# Fitting a minibinder to a DUF5678 protein

A phenylalanine sits on a helix of our target, offering its aromatic ring to any partner that comes close. The target is a DUF5678 domain-containing protein from a Candidatus Pacearchaeota archaeon, and the partner is a helical minibinder of 83 residues. Every structure and binding effect described here is a computed prediction, and none has been measured.

Target sequence: MITNTLAIELKSFETDFIFFQNKKADLRQDFLNKFVAIKGGEVIAFGNSIEEVNKILEGKSIDPAKTVIEFVSEEEGIMVL

Starting binder: SKYELFLYRLLIVAEGLKSKKVREKIIKIIEEALGSDDDDDIDEKLNEIIDILEEAYKSEYASKEEKAKYEIMILNIKSFLNQ

The predicted pose of the binder on its target:
Amino acid sequence: MITNTLAIELKSFETDFIFFQNKKADLRQDFLNKFVAIKGGEVIAFGNSIEEVNKILEGKSIDPAKTVIEFVSEEEGIMVL
Amino acid sequence: SKYELFLYRLLIVAEGLKSKKVREKIIKIIEEALGSDDDDDIDEKLNEIIDILEEAYKSEYASKEEKAKYEIMILNIKSFLNQ
Repeated sequence: MITNTLAIELKSFETDFIFFQNKKADLRQDFLNKFVAIKGGEVIAFGNSIEEVNKILEGKSIDPAKTVIEFVSEEEGIMVL
Repeated sequence: SKYELFLYRLLIVAEGLKSKKVREKIIKIIEEALGSDDDDDIDEKLNEIIDILEEAYKSEYASKEEKAKYEIMILNIKSFLNQ
């Protein structure tokens, strides 16, 4: 059972995941071939490796496991929903 | 519990996996873990997911995006297990 506080946190994570899926083309313009971390509908860190992104997040006191971290590639097939 | 929230976040990420074979295997294990009351059983299931992701990472047919997703998931699970 998820408490109201944890449900809010989970919904925020889900919203950021959907943000990435919907904004891939826009993200490619600035972040192609980079890892990005998304929180609150914004890219809050990026880098050439997951380690680089995690280090930036830790410097902001943000738990990487609670953020959406994705790789921005030049090509994507049809996403199965 | 910390397991439940982590497992739900992992499920959201897993549902975005492009490989149907990898996606279905991992989702099944996550759902089994969500139904478990035994932390040791959940840890074992998370290690099974790591094994599947590591195998998928080595595939000649996996795209850069797919491999990056597998790597991110592996690191997050390992970090969680080491807490």

That ring is target F13. The binder's first helix lies against it and its neighbors L6, E9 and L10, while the binder's fourth helix covers target F35, I50, I69 and F71. Both helices approach a target loop around A65. Each variant makes one substitution in the incumbent, the best design so far, and is compared with it for predicted binding.

## E4F

Binder E4, on the first helix, has no steady contact with the target. With phenylalanine in its place, the variant scores level with the incumbent and is not kept. The ring does reach target I2 and L6, but this extra nonpolar contact at the edge of the site seems to add little.

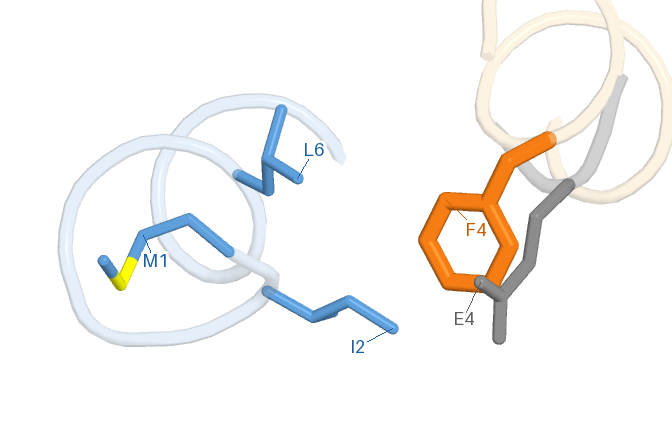
Binder E4F near target M1, I2 and L6, with the old side chain in gray, the new one in orange and target residues in blue. In every panel, a dashed line is a polar contact in that particular model; the text counts only contacts that most of the models share.

## K18S

Binder K18 sits in a loop, touching target E76 and lying near the like charge of target K24. Serine makes no appreciable difference, so lysine stays. The short side chain has no lasting target contact, and losing a repulsion may offset losing a useful neighbor.

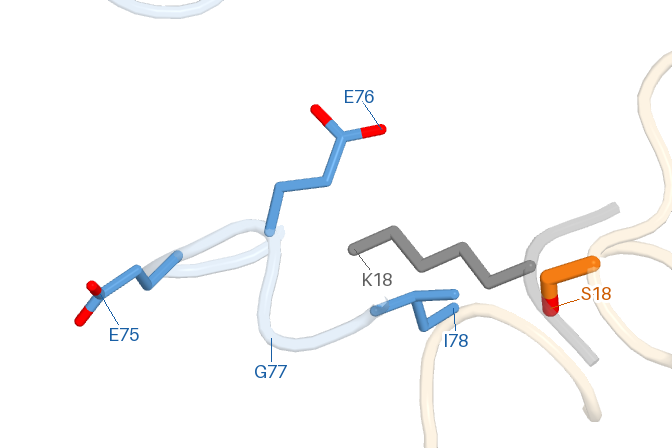
Binder K18S beside target E75, E76, G77 and I78.

## K2E

Near the start of the first helix, binder K2 makes no consistent target contact. Reversing its charge gives a variant that scores far above the incumbent and replaces it.

The local contacts don't explain this, since E2 lies near target E9, another negative charge. Farther away, binder L75 gains target N54 and P64, and binder E65 settles against target S73 while losing its salt bridge to target K24. Glutamate generally suits the positive end of a helix dipole, and it may help the whole binder sit differently.

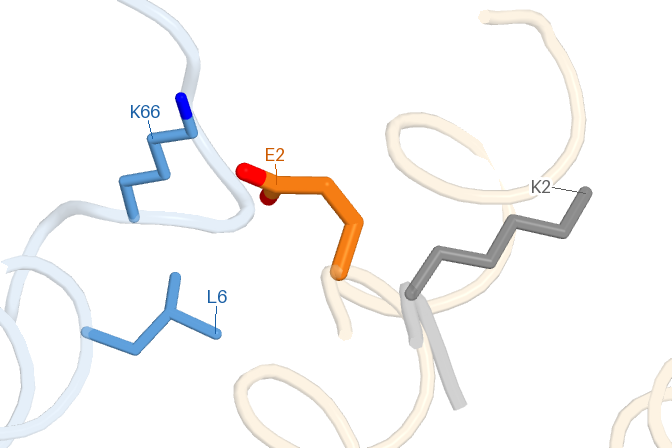
Binder K2E with target L6 and K66.

## F80Y

Binder F80, on the fourth helix, only grazes target A65. Adding a hydroxyl puts the variant below the incumbent. Tyrosine makes no steady target contact, binder F6 loses target A65, and binder L75 loses target N54 and P64. The larger, more polar ring may disturb how the helices meet this loop.

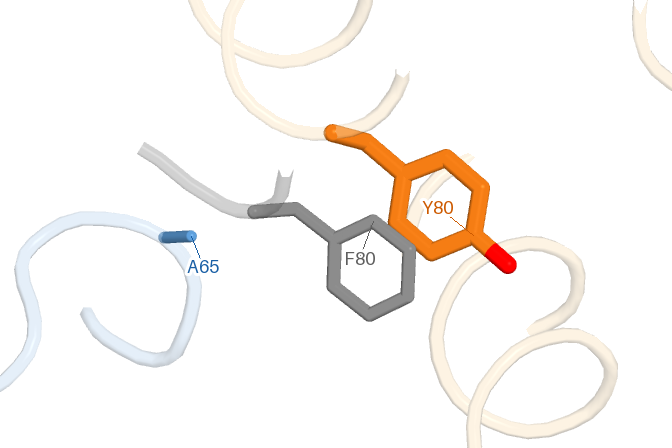
Binder F80Y next to target A65.

## I12M

On the first helix, binder I12 rests against target F13, E14 and F17. The methionine variant scores above the incumbent and takes over. M12 keeps target F13 and E14 but trades F17 for L10. An unbranched, flexible side chain probably follows this face of the target helix more easily.

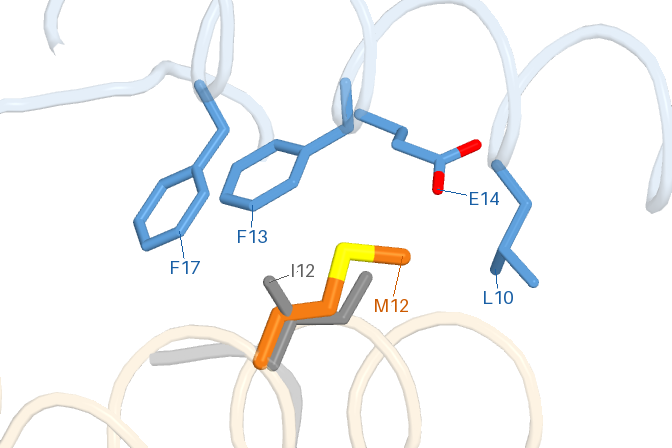
Binder I12M among target L10, F13, E14 and F17.

## I72L

Binder I72 reaches from the fourth helix to the target's strands, at F35, I69 and E70. Leucine, its isomer, scores far below the incumbent. It keeps target I69 and picks up I50, but leaves F35 and E70, while binder L75 again loses target N54 and P64. Since the two side chains share a size, the position of the branch likely matters.

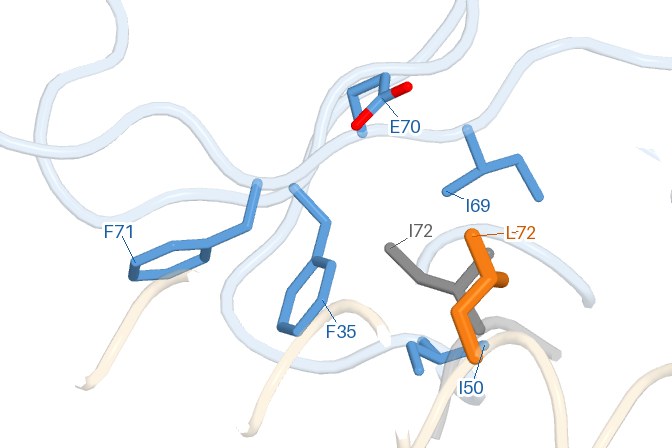
Binder I72L with target F35, I50, I69, E70 and F71.

## R9Q

Binder R9, on the first helix, lies against target F13 and K66 and hydrogen bonds to the backbone of target A65. With glutamine, the design falls far below the incumbent. Q9 retains the hydrogen bond and target F13 but loses K66, and binder L75 and S79 both come away from target P64. The hydrogen bond alone appears insufficient without arginine's reach or charge.

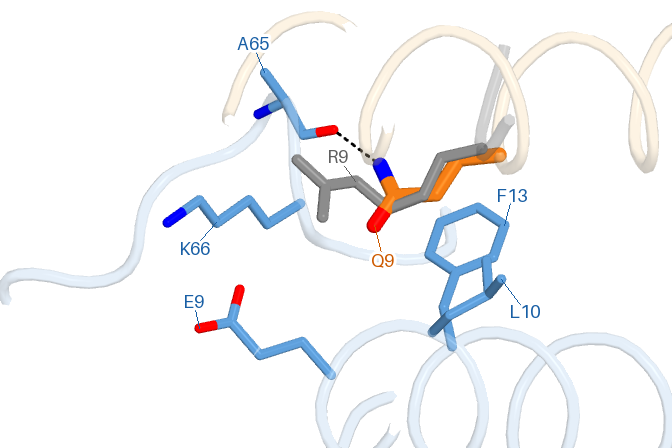
Binder R9Q with target E9, L10, F13, A65 and K66.

## R9H

Histidine is next to replace the arginine that spans target F13, A65 and K66. This variant also lands far below the incumbent. The prediction settles on no reliable arrangement, so there are no contacts to read, though a short, stiff ring is plausibly a poor substitute for a long, charged chain.

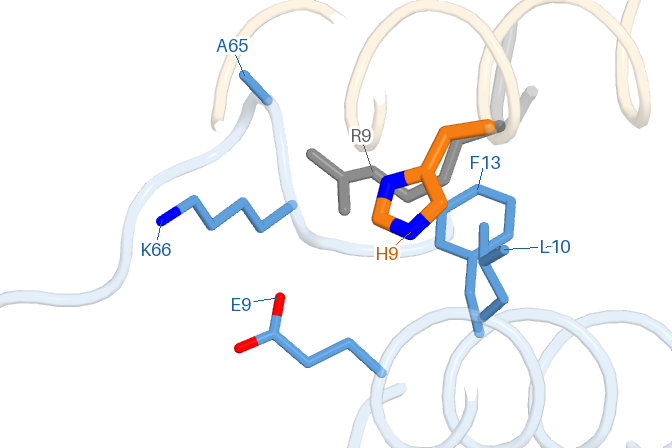
Binder R9H with target E9, L10, F13, A65 and K66.

## L5F

Binder L5 nestles against L6, E9 and L10 on the target helix. Phenylalanine scores far below the incumbent, and the binder's placement becomes too uncertain to interpret. One possibility is that the broad ring cannot fit between the closely paired helices.

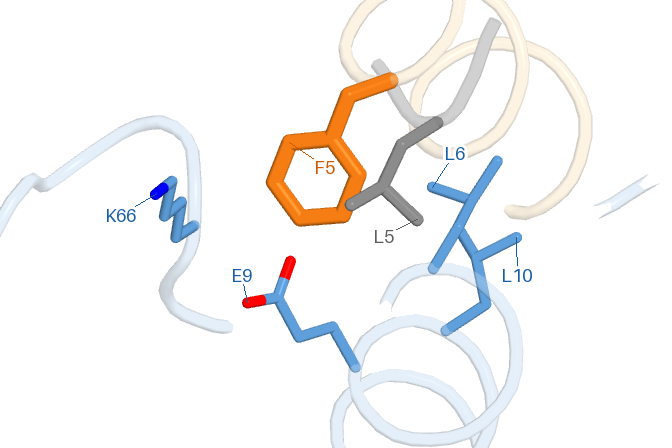
Binder L5F with target L6, E9, L10 and K66.

## R9M

Back at binder R9, methionine replaces the side chain that touches target F13 and K66 and bonds to A65. The result is far below the incumbent. M9 preserves the packing but loses the hydrogen bond, and a new salt bridge from binder E2 to target K66 does not compensate. Taken with glutamine and histidine, this suggests that the position needs arginine's combination of length and a charged, hydrogen-bonding tip.

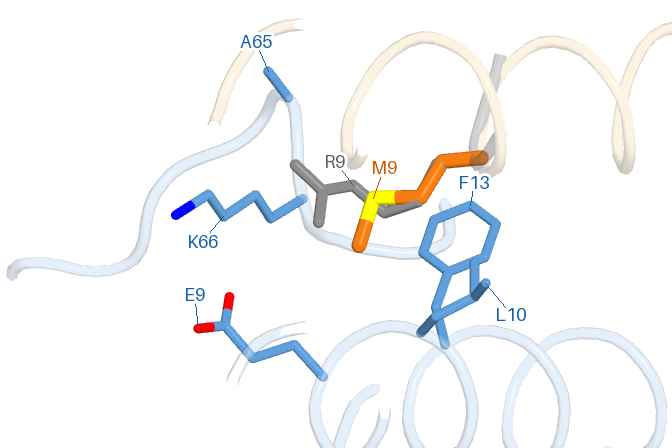
Binder R9M with target E9, L10, F13, A65 and K66.

## V13I

Binder V13, on the first helix, touches the ring of target F13. Isoleucine scores about even with the incumbent, and valine remains. The contact is unchanged, so the extra carbon seems to be accommodated without finding anything new.

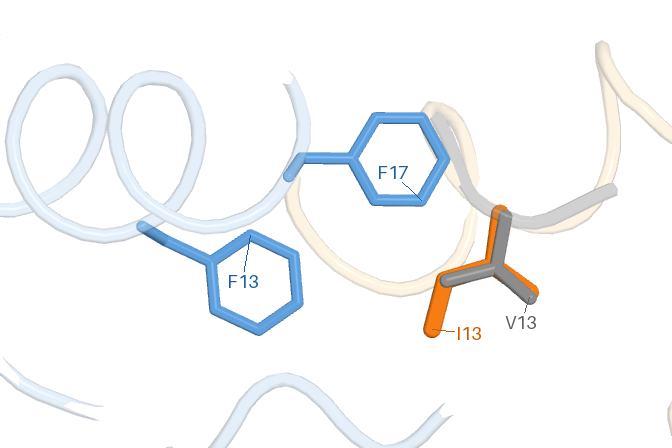
Binder V13I beside target F13 and F17.

## I72Q

Glutamine brings a polar group to binder position 72, where isoleucine meets target F35, I69 and E70. It leaves the variant far below the incumbent. Only the contact with target I69 survives, although binder K69 gains a salt bridge to target E70. The amide probably matches neither the shape nor the nonpolar character of this patch.

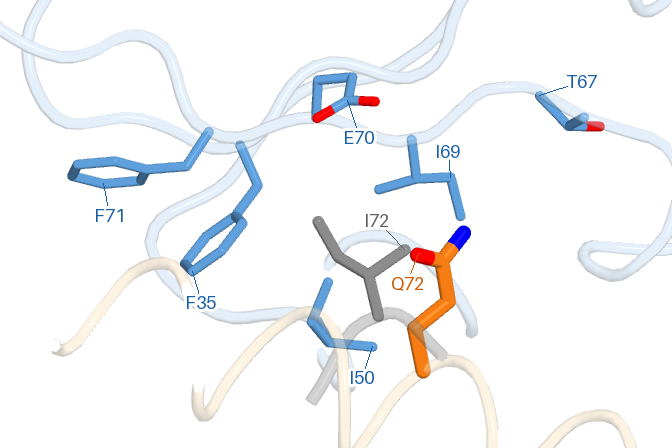
Binder I72Q with target F35, I50, T67, I69, E70 and F71.

## V13W

Tryptophan replaces the small binder V13 against target F13. The variant scores far below the incumbent. W13 touches both target F13 and F17, yet binder F6 loses target A65 and binder L75 loses target N54 and P64. Where isoleucine fits, this much larger ring may lever the binder away from the loop.

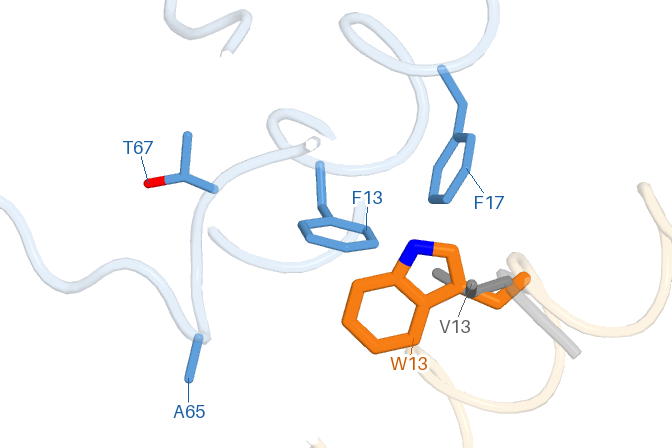
Binder V13W with target F13, F17, A65 and T67.

## L75E

Binder L75, on the fourth helix, contacts target I50, N54 and P64. A glutamate here drops the design far below the incumbent. It holds only target I50, and binder S79 loses target P64 as well. Setting a carboxylate against nonpolar surface likely costs it water without providing a partner in return.

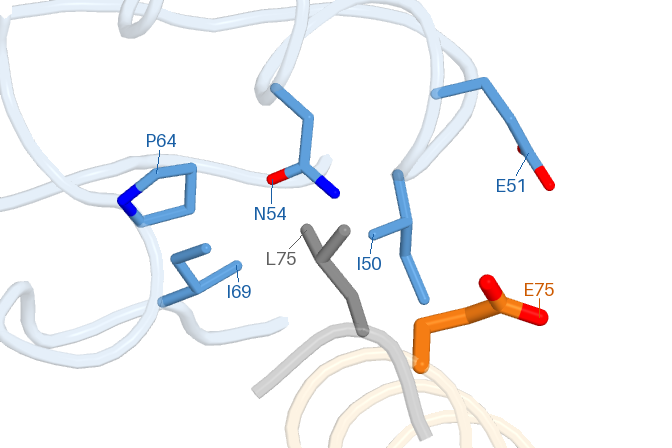
Binder L75E with target I50, E51, N54, P64 and I69.

## A68S

Binder A68, also on the fourth helix, tucks its methyl against target F35 and F71. Though serine adds just an oxygen, it scores far below the incumbent. Both rings remain in contact, but binder L75 loses target N54 and P64. A hydroxyl may be hard to satisfy between these aromatics, and serine also favors helices less than alanine does.

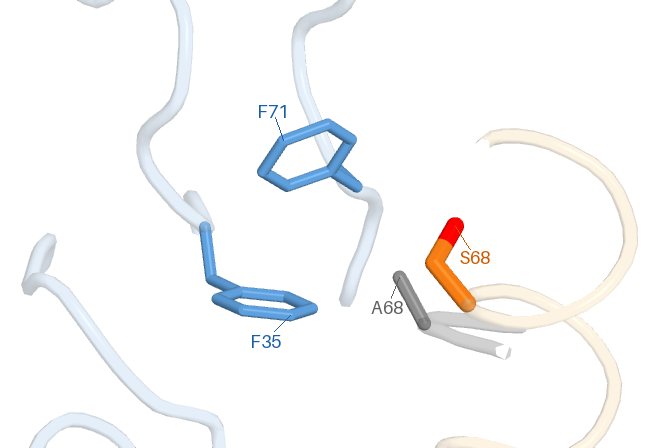
Binder A68S against target F35 and F71.

## I72M

Methionine now stands in for binder I72 against target F35, I69 and E70. Far below the incumbent is where this variant ends up, too. Like leucine, it touches target I50 and I69 and misses F35 and E70. All three replacements lack isoleucine's branch next to the backbone, which suggests that this shape is needed on top of nonpolar character.

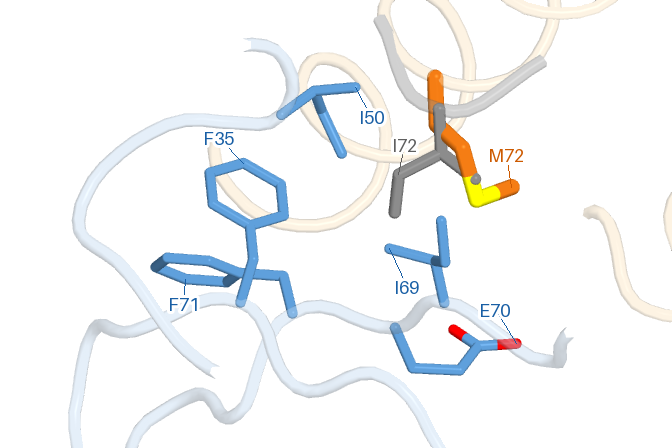
Binder I72M with target F35, I50, I69, E70 and F71.

## N76Q

From the fourth helix, binder N76 only brushes target P64, A65, T67 and I69. Lengthened to glutamine, it scores above the incumbent and is carried forward. Q76 hydrogen bonds to the backbone of target P64 and T67 and rests on A65. The added methylene appears to bring the same amide within reach of the loop.

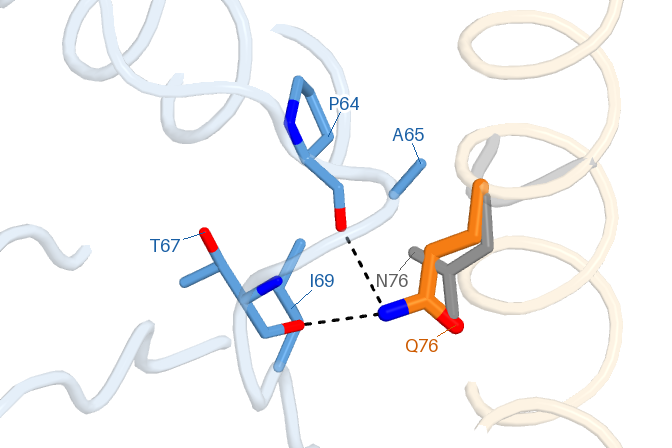
Binder N76Q with target P64, A65, T67 and I69.

## K64L

Binder K64 lies against target F71 near the start of the fourth helix. Leucine scores on a par with the incumbent and is not adopted. It touches the same ring, which hints that lysine contributes through its hydrocarbon stem more than its charge.

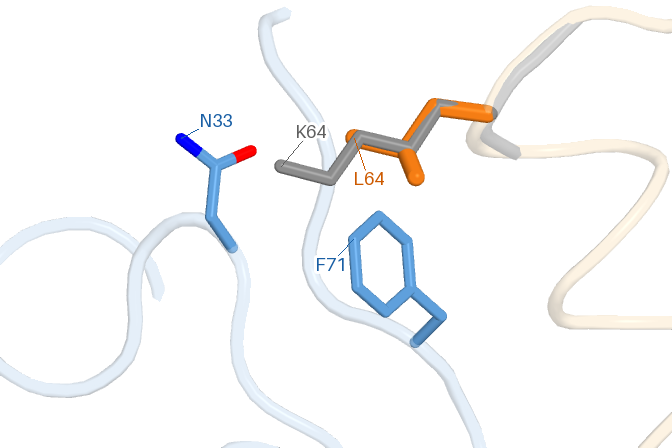
Binder K64L near target N33 and F71.

## K64R

Arginine keeps the positive charge of binder K64, the lysine resting on target F71. The variant scores neither clearly above nor below the incumbent, so lysine stays. R64 also lies on target F71, and some hydrocarbon against that ring seems to be enough.

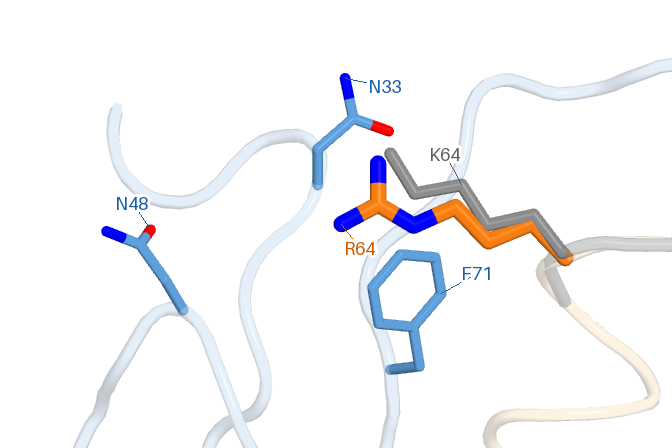
Binder K64R near target N33, N48 and F71.

## The resulting design

The best design carries K2E, I12M and N76Q. It scores far above the starting binder for predicted binding, and its interface is modelled with confidence.

Its sequence: SEYELFLYRLLMVAEGLKSKKVREKIIKIIEEALGSDDDDDIDEKLNEIIDILEEAYKSEYASKEEKAKYEIMILQIKSFLNQ

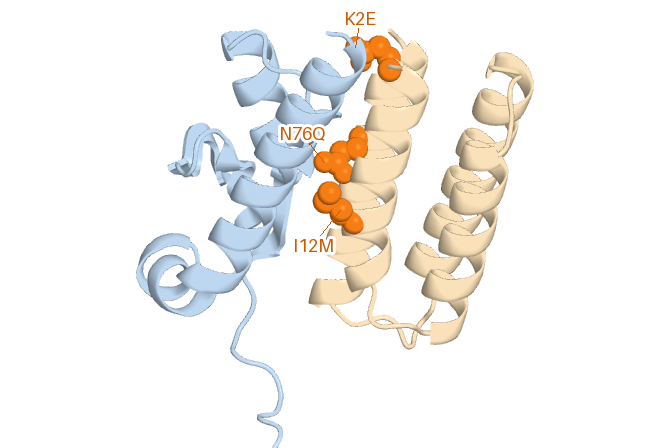
The final complex, with the target in pale blue, the binder in pale orange and the changed side chains as orange spheres.

## What this target wants

Along the target helix, the predictions favor leucine at binder position 5, flexible methionine at 12 and a modest valine or isoleucine at 13. They also favor arginine at 9, against target F13 and K66, although its hydrogen bond to target A65 is not a steady feature of the final model. Glutamate is preferred to lysine at binder position 2, for reasons its contacts leave unclear.

On the fourth helix, the predictions favor alanine at binder position 68 against target F35 and F71, isoleucine at 72 over the strands, and leucine at 75 across target I50, N54 and P64. Glutamine at binder position 76 supplies an amide that can reach the loop backbone. Binder positions 4, 18 and 64 tolerate the changes tried.

The predictions argue against large aromatics at binder positions 5 and 13, polar groups at 68, 72 and 75, tyrosine at 80, and even the similar-sized nonpolar swaps tried at 72. Many lower-scoring variants gain a contact somewhere while binder L75 slips from target N54 and P64, so a new contact is best judged alongside what happens to the rest of the modelled interface.